What an antibody needs to hold the ribosomal protein bS18-alanine N-acetyltransferase of Acholeplasma

Target, the ribosomal protein bS18-alanine N-acetyltransferase from Acholeplasma: MIIKASKEYIKKIIEIELDALGHTLGESFFELEMDNPFSRIYLYEKDNEFVGYISLRIVDEKAELLNFGVKKLYQNQGIGQKIFSFVLEELKKEKVKTLILEVRSKNHTAIHFYQKFGGKKIHELKNYYGDDDAHIYLLEVK

Starting antibody, with HC the heavy and LC the light variable domain, each numbered straight along its chain: VH: QVQLQESGPGLVAPSQSLSITCTVSGFLFGPSIDNWVRQPPGKGLEWLGMITDYGVTSYNSALKSRLSISKDNSKSQVFLKMNSLHTDDTARYYCAREPVFSGTYWGQGTTLTVSS VL: DIVLTQSPASLSASVGETVTITCRASGNDRNSFAWYQQKQGKSPQLLVYYAYLLSDGVPSRFSGSGSGTQYSLKINSLQPDDFGSYYCQHWYDNLMTFGGGTKLEIK

The predicted pose of the binder on its target:
């Protein structure tokens, strides 16, 4: 079940980020982000637990992915695909034409995932993270 | 709305150092690159360098020995330092933020005059 | 470092005409190529990224094309608001380079 996040879920989002990604955008970031009218944050619930989330922003006909994660115990069960497919349908309803995202060059699983949804690499930022390159993908929303 | 505002000294003597601050306001898209670009009077754009959110920098090779770019994400500020100023460094200095190719936001620029 | 050779340096045209500005890169293996517009007294504004994708709010009479080392910006049916300077820009190996610019003036 996918729900739109609110401030009461910020700690749950941080739990997912730390489990899935090993880092978090932090409580202060999400306090401000929840007041951002361009923000879209969704949670995925399974077994009475929030196990995945996605955060993006929409301005005009463009969207940018901020973070996307599924708890490790729940990975490889199609949950990421369900979350991402839901978001693409929401973007279509809002008349968004493109989604842009960045991914670590060493994250081959995420790159393969985005390519399956038709993502195309449009740029590389060498050593962006200090320890890895960033690949920039563009997805057309059809 | 995302807005960028440069602030700097306006007039500096040759051989001194320049420090310019770019303050970013409004909501921000995720990962971004902050750039410094200058434009001498009546001339074209010259890229000076950039910094990522993770502190990784890159500089124009002709100016690299005189440039230092840093940022403070908690204050949403980006800093340009240029040493050993020469009159040829007289220009309008811009900061620009690229939120991962969804658009580029530019400040209005601040003029630096290097004059003895 | 990549050198961008932009031509012409200046161009005179009338409202309603179609113009093309070109940019040649000394090396390039990707479409990490952009075009900027700068109106007099204003900051540069992004027109085209990834060689052919229009920035938000840019009219469809602007188009970018090219690959490898040769790139073009085409402006169909010039409007009064289109006059100003145009710059190509390339991103390669964490280095950004601008072309020398093209001043587009009303005839």
């Amino acid at each position: 079940m996918i729900i739109k996040a609110s401030k009461e879920y910020i700690k749950k989002i941080i739990e997912i980020e730390l489990d899935a990604l090993g880092h978090t955008l932090g409580e202060s970031f999400f306090e401000l982000e929840m007041d951002n009218p361009f923000s879209r944050i969704y949670l995925y619930e399974k077994d009475n637990e929030f196990v995945g989330y996605i955060s993006l922003r929409i301005v005009d006909e463009k969207a940018e992915l901020l973070n996307f994660g599924v708890k490790k115990l729940y990975q490889n069960q199609g949950i990421g695909q369900k979350i991402f497919s839901f978001v693409l349908e929401e973007l279509k309803k809002e008349k968004v034409k493109t989604l842009i995202l960045e991914v670590r060059s060493k994250n081959h699983t995420a790159i393969h995932f985005y390519q399956k949804f038709g993502g195309k690499k449009i740029h590389e930022l060498k050593n962006y993270y200090g320890d890895d390159d960033a690949h920039i993908y563009l997805l057309e929303v059809k | 709305q995302v807005q960028l505002q440069e602030s700097g000294p306006g007039l500096v003597a040759p051989s001194q150092s320049l420090s310019i601050t770019c303050t970013v306001s409004g909501f921000l898209f995720g990962p971004s690159i902050d750039n410094w670009v200058r434009q001498p009077p009546g001339k074209g754009l010259e890229w000076l360098g950039m910094i990522t959110d993770y502190g990784v920098t890159s500089y124009n090779s002709a100016l690299k020995s005189r440039l230092s770019i840093s940022k403070d994400n908690s204050k949403s500020q980006v800093f340009l330092k240029m040493n050993s100023l020469h009159t040829d460094d007289t220009a309008r200095y811009y900061c620009a933020r690229e939120p991962v190719f969804s658009g580029t936001y530019w400040g209005q620029g601040t003029t630096l005059t290097v004059s003895s | 470092d990549i050198v961008l050779t932009q031509s012409p340096a200046s161009l005179s045209a009338s409202v309603g005409e179609t113009v093309t500005i070109t940019c040649r890169a000394s090396g390039n293996d990707r479409n990490s190529f952009a075009w900027y517009q700068q109106k007099q007294g204003k900051s540069p504004q992004l027109l085209v990224y990834y060689a052919y994708l229009l920035s938000d709010g840019v009219p469809s009479r602007f188009s970018g094309s090219g690959s490898g080392t040769q790139y073009s910006l085409k402006i169909n049916s010039l409007q009064p608001d289109d006059f100003g300077s145009y710059y190509c820009q390339h991103w390669y190996d964490n280095l950004m380079t601008f072309g020398g610019g093209t001043k587009l003036e009303i005839k």

All structures and outcomes here are computed by a prediction model, and none has been measured in a lab.

1. We begin with two replacements made together: HC threonine 52 to alanine and LC arginine 30 to aspartate. Thr52 lies against the target's Tyr128, and its side chain hydrogen-bonds to that residue's backbone. LC Arg30 sits near the target's Lys121, positive beside positive. The pair ranks higher than the starting design, and both replacements are carried forward. Ala52 still rests on Tyr128 without the hydrogen bond, while Asp30 makes no lasting contact. Relief of the like-charge clash at Lys121 may help, but the two effects are not separated.

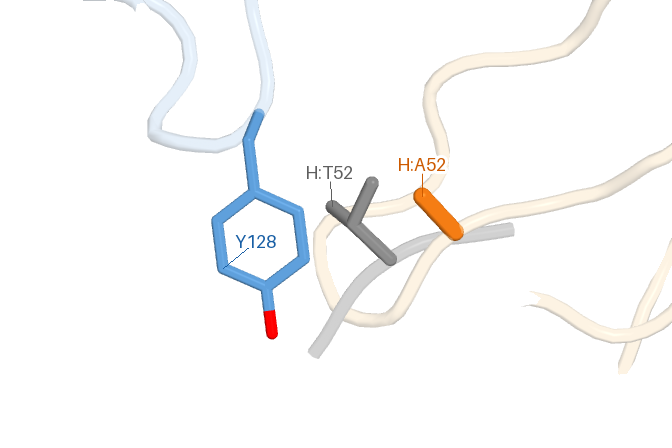
HC threonine 52 to alanine, beside the target's Tyr128, with the old side chain in gray, the new one in orange and the target in blue. The close-ups each come from a single predicted structure, whose polar contacts are dashed; some don't hold up in repeat predictions, and the text doesn't count them.

2. On this parent sequence, HC alanine 52 becomes histidine and LC leucine 53 becomes methionine. Ala52 lies against the target's Tyr128, and LC Leu53 against its Leu138. Computed binding goes down, so both replacements are dropped. The model settles on no reliable placement for the pair, so new contacts can't be read. Histidine's extra bulk at position 52 is one possible reason, though the methionine may share the blame.

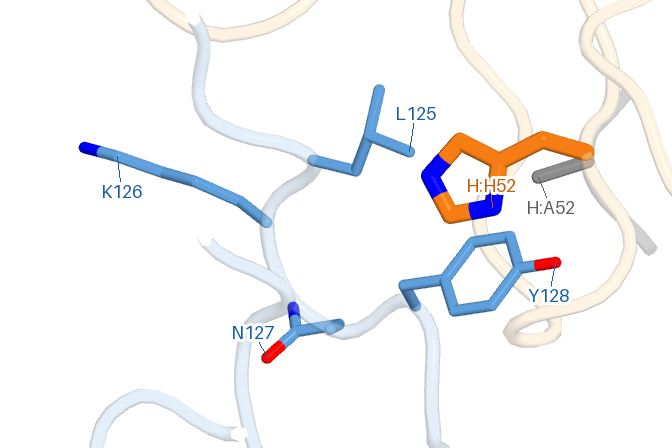
HC alanine 52 to histidine, laid onto the earlier design's pose, near the target's Asn127 and Tyr128.

3. Next come HC proline 31 to asparagine and LC aspartate 93 to glycine. Pro31 touches the target's Glu102 and Tyr128. LC Asp93 forms a salt bridge with its Lys126. Predicted binding is improved, and both replacements join the parent sequence. Asn31 keeps its neighbors and adds a side-chain hydrogen bond to Glu102 and a backbone one to Glu64. Gly93 gives up the salt bridge, but its backbone now hydrogen-bonds to His123. A polar amide plausibly suits this acidic patch better than proline does, although the glycine's share remains unknown.

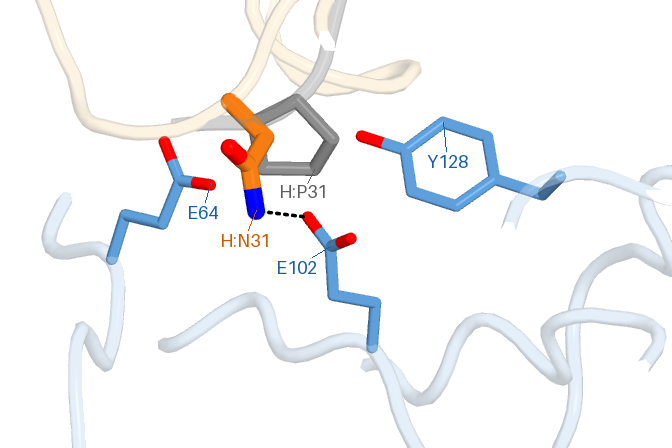
HC proline 31 to asparagine, near the target's Glu64, Glu102 and Tyr128.

4. Now a single replacement, HC aspartate 53 to leucine. In the parent sequence, Asp53 only grazes the target's Tyr128. The calculation puts the two versions about level, and the aspartate stays. Leu53 makes the same glancing contact. A side chain that does so little at the interface probably has little to lose or gain, whether charged or greasy.

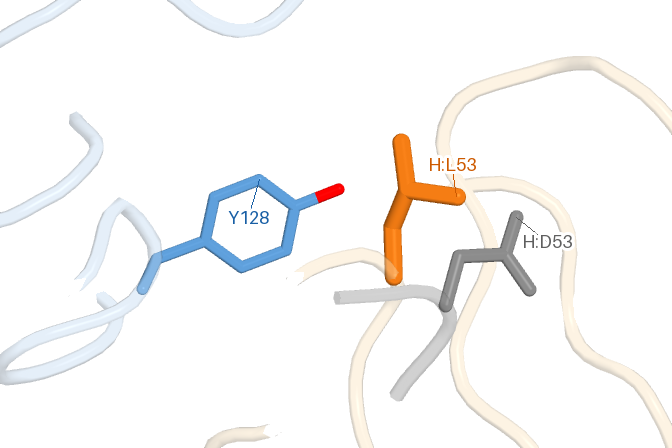
HC aspartate 53 to leucine, near the target's Tyr128.

5. We turn to the light chain, with LC asparagine 94 to serine. The Asn94 side chain hydrogen-bonds to the backbone of the target's Lys126 and lies against that residue. The serine version ranks far lower, and the parent sequence stands. No trustworthy pose emerges, so the new contacts are unknown. Serine is shorter and lacks the amide, so it may be unable to replace what asparagine does at Lys126.

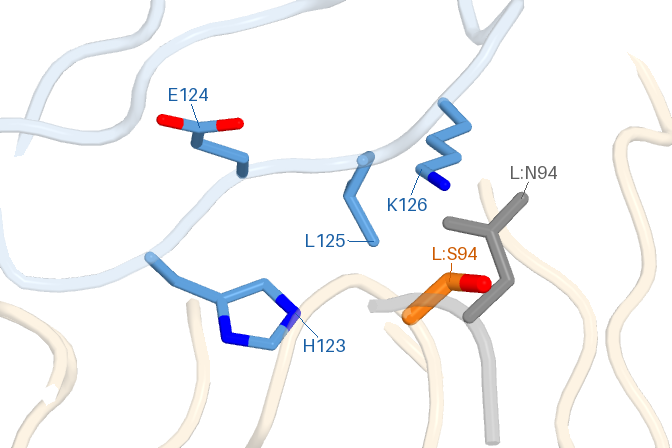
LC asparagine 94 to serine, near the target's Leu125 and Lys126.

6. The same LC asparagine 94 to serine is now paired with HC glycine 30 to threonine. Gly30 has no side chain, but its backbone hydrogen-bonds to the target's Glu64. LC Asn94 holds Lys126 as before. The pair is strongly disfavored by the calculation, and neither replacement is kept. Again the model offers no dependable pose. The serine alone already brings a large drop, so this step can't tell us whether threonine is tolerated at position 30.

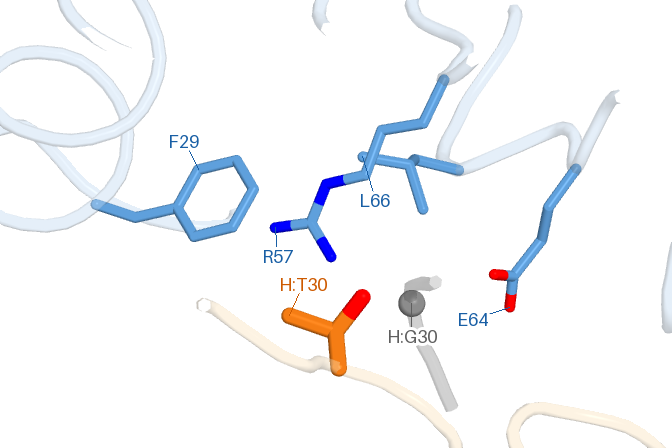
HC glycine 30 to threonine, near the target's Arg57 and Glu64.

7. Two neighbors in the second light-chain loop change together: LC tyrosine 50 to leucine and LC leucine 53 to arginine. Tyr50 leans on the target's Ile122 and Leu138, while Leu53 has only passing contact with Thr98, Leu138 and Glu140. Predicted binding is essentially unchanged, and the parent sequence is retained. Leu50 covers the same two residues, and Arg53 forms a salt bridge with Glu140. Elsewhere, the backbone hydrogen bond from HC Gly30 to Glu64 disappears. That loss might offset the new salt bridge, but the contacts don't settle it.

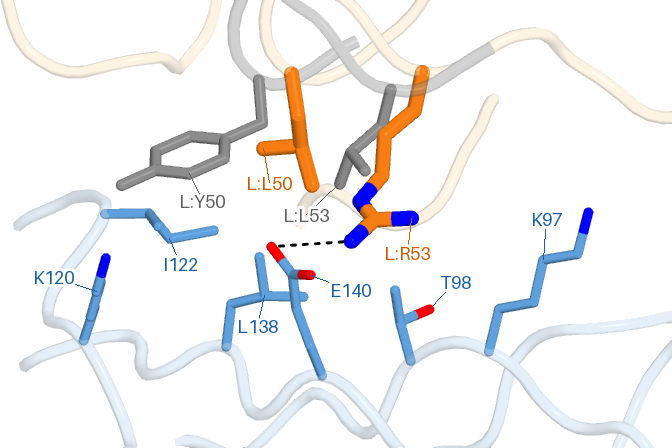
LC tyrosine 50 to leucine and LC leucine 53 to arginine, near the target's Ile122, Leu138 and Glu140.

8. Here HC phenylalanine 101 becomes lysine and LC tyrosine 49 becomes aspartate. Phe101 nestles among the target's His123, Leu125 and Ile136. LC Tyr49 brushes Lys62 and Thr98. This pair ranks far lower and goes no further. With no reliable pose, the reason has to come from the old contacts: a charged lysine is a poor stand-in for an aromatic ring beside leucine and isoleucine. Still, the two replacements were never tested apart.

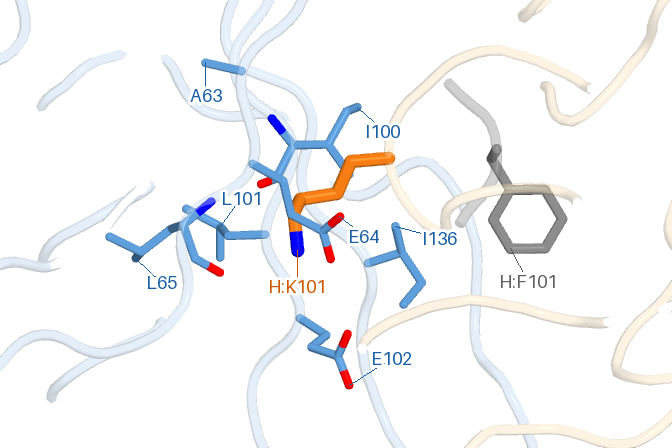
HC phenylalanine 101 to lysine, laid onto the earlier design's pose, near the target's Glu64 and Ile136.

9. One position earlier in the same heavy-chain loop, HC valine 100 becomes leucine. Val100 rests against the target's Ile136. Computed binding goes up, and since this replacement stands alone, the gain is its own. Leu100 joins the parent sequence. It meets the same isoleucine, probably with a little more greasy surface. Around it, HC Leu28 reaches Phe38, and the HC Asn31 side chain now hydrogen-bonds to Glu64 while easing off Glu102.

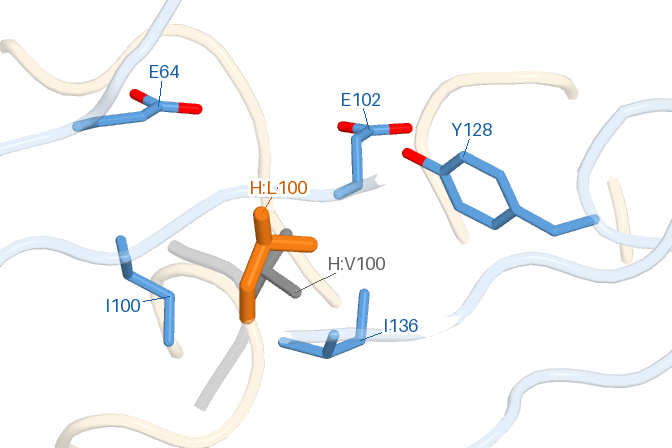
HC valine 100 to leucine, near the target's Ile100 and Ile136.

10. Back on the light chain, LC tryptophan 91 becomes serine. Trp91 lies against the target's His123. The replacement is heavily disfavored, and tryptophan stays. Ser91 has only faint contact with the histidine. The likely reason is simple: a small polar side chain can't supply the broad aromatic surface that is lost.

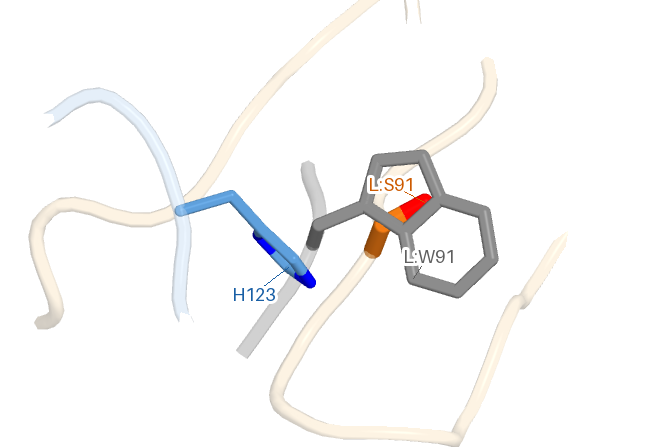
LC tryptophan 91 to serine, near the target's His123.

11. Two replacements at quieter positions follow: HC proline 99 to lysine and LC asparagine 31 to glutamine. Pro99 has no lasting contact with the target, and LC Asn31 merely skims Ile122. Together they rank far lower, and the parent sequence is kept. Lys99 comes only loosely near Glu64, and Gln31 skims Ile122 just as asparagine did. Several heavy-chain contacts shift, but nothing here explains so large a drop, or says which replacement causes it.

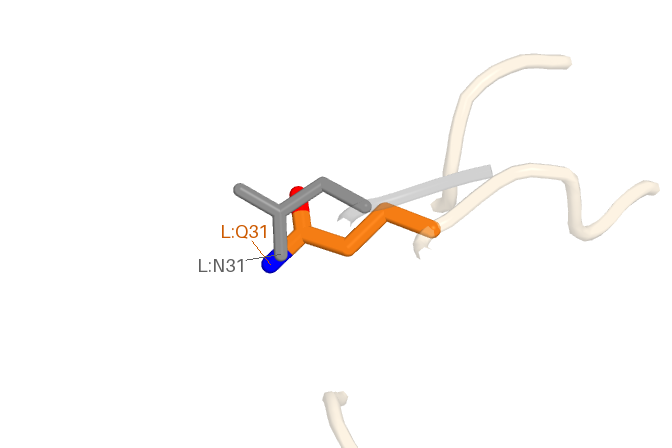
LC asparagine 31 to glutamine, with no target residue close enough to be drawn.

12. Now HC leucine 28 becomes serine and LC serine 32 becomes glycine. Leu28 covers the target's Phe38 and Val59, and its backbone hydrogen-bonds to Arg57. LC Ser32 hydrogen-bonds to His123 and to the backbone of Ile122. Predicted binding is reduced, and both replacements are set aside. Ser28 keeps Phe38 and the backbone bond but loses Val59, while Gly32 is left with only slight contact. Lost greasy surface and lost hydrogen bonds both fit the result, in unknown proportion.

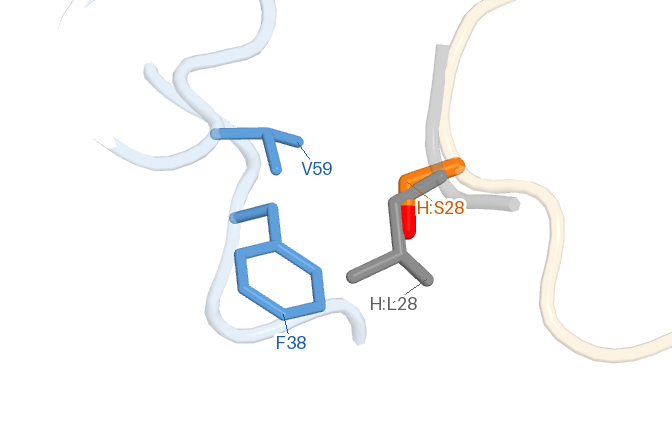
HC leucine 28 to serine, near the target's Phe38 and Val59.

13. Adjacent light-chain residues change next: LC glycine 93 to aspartate, which restores the starting residue, and LC asparagine 94 to serine. The Gly93 backbone hydrogen-bonds to the target's His123, and Asn94 grips Lys126. The calculation places the pair far below the parent sequence, which remains as it is. No dependable pose is found. Serine 94 is costly by itself in step 5, so the aspartate's own effect stays hidden.

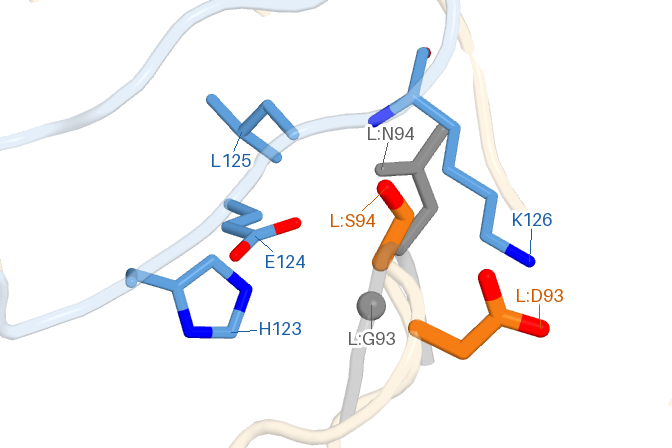
LC glycine 93 to aspartate and LC asparagine 94 to serine, laid onto the earlier design's pose, near the target's His123 and Lys126.

14. Finally, LC asparagine 94 to serine is made alone on the parent sequence that carries HC Leu100. Asn94 again lies on Lys126 and hydrogen-bonds to its backbone. The serine version ranks far lower, as it did in the earlier background. This time the pose can be read: Ser94 has slight contact with Leu125 and none with Lys126. The shorter side chain apparently fails to keep that hold.

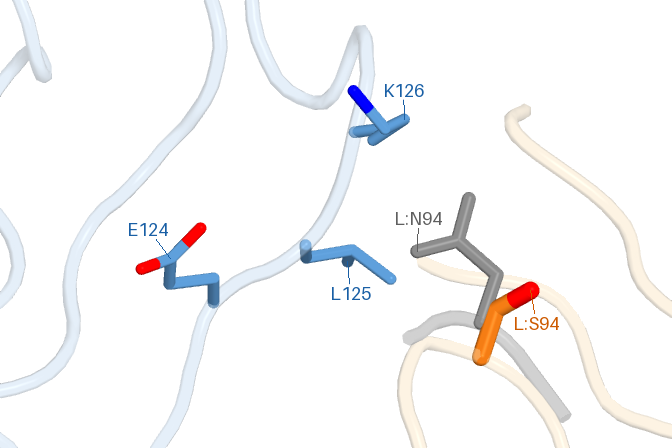
LC asparagine 94 to serine, near the target's Leu125 and Lys126.

The best design overall is therefore the parent sequence from step 9, with HC Asn31, Ala52 and Leu100 and LC Asp30 and Gly93. It ranks far higher than the starting antibody: VH: QVQLQESGPGLVAPSQSLSITCTVSGFLFGNSIDNWVRQPPGKGLEWLGMIADYGVTSYNSALKSRLSISKDNSKSQVFLKMNSLHTDDTARYYCAREPLFSGTYWGQGTTLTVSS VL: DIVLTQSPASLSASVGETVTITCRASGNDDNSFAWYQQKQGKSPQLLVYYAYLLSDGVPSRFSGSGSGTQYSLKINSLQPDDFGSYYCQHWYGNLMTFGGGTKLEIK

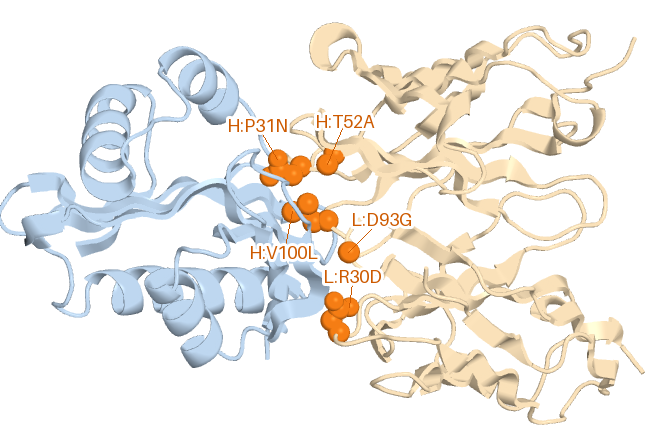
The whole final complex, with the target pale blue, the binder pale orange and the side chains that differ from the start shown as orange spheres.

So what does this target want from a binder? The predictions favor, most clearly, asparagine at LC 94 to hold Lys126; serine fails there every time, twice on its own. They also favor a broad aromatic at LC 91 against His123, and leucine over valine at HC 100 against Ile136. Those lessons rest on single replacements.

Others are more tentative. Phenylalanine at HC 101 seems to suit the greasy surface around Leu125 and Ile136, where lysine is best avoided. Asparagine at HC 31 fits the acidic pair Glu64 and Glu102. Leucine at HC 28 and serine at LC 32 look worth keeping, as does a small residue at HC 52 beside Tyr128. Near Lys121, a positive charge at LC 30 is better avoided. All of these were tested only in pairs.

HC 53 appears free to vary between aspartate and leucine, and LC 50 and 53 together accept leucine and arginine. Distance from the target is no guarantee of freedom, though: the drop with HC Lys99 and LC Gln31 remains unexplained.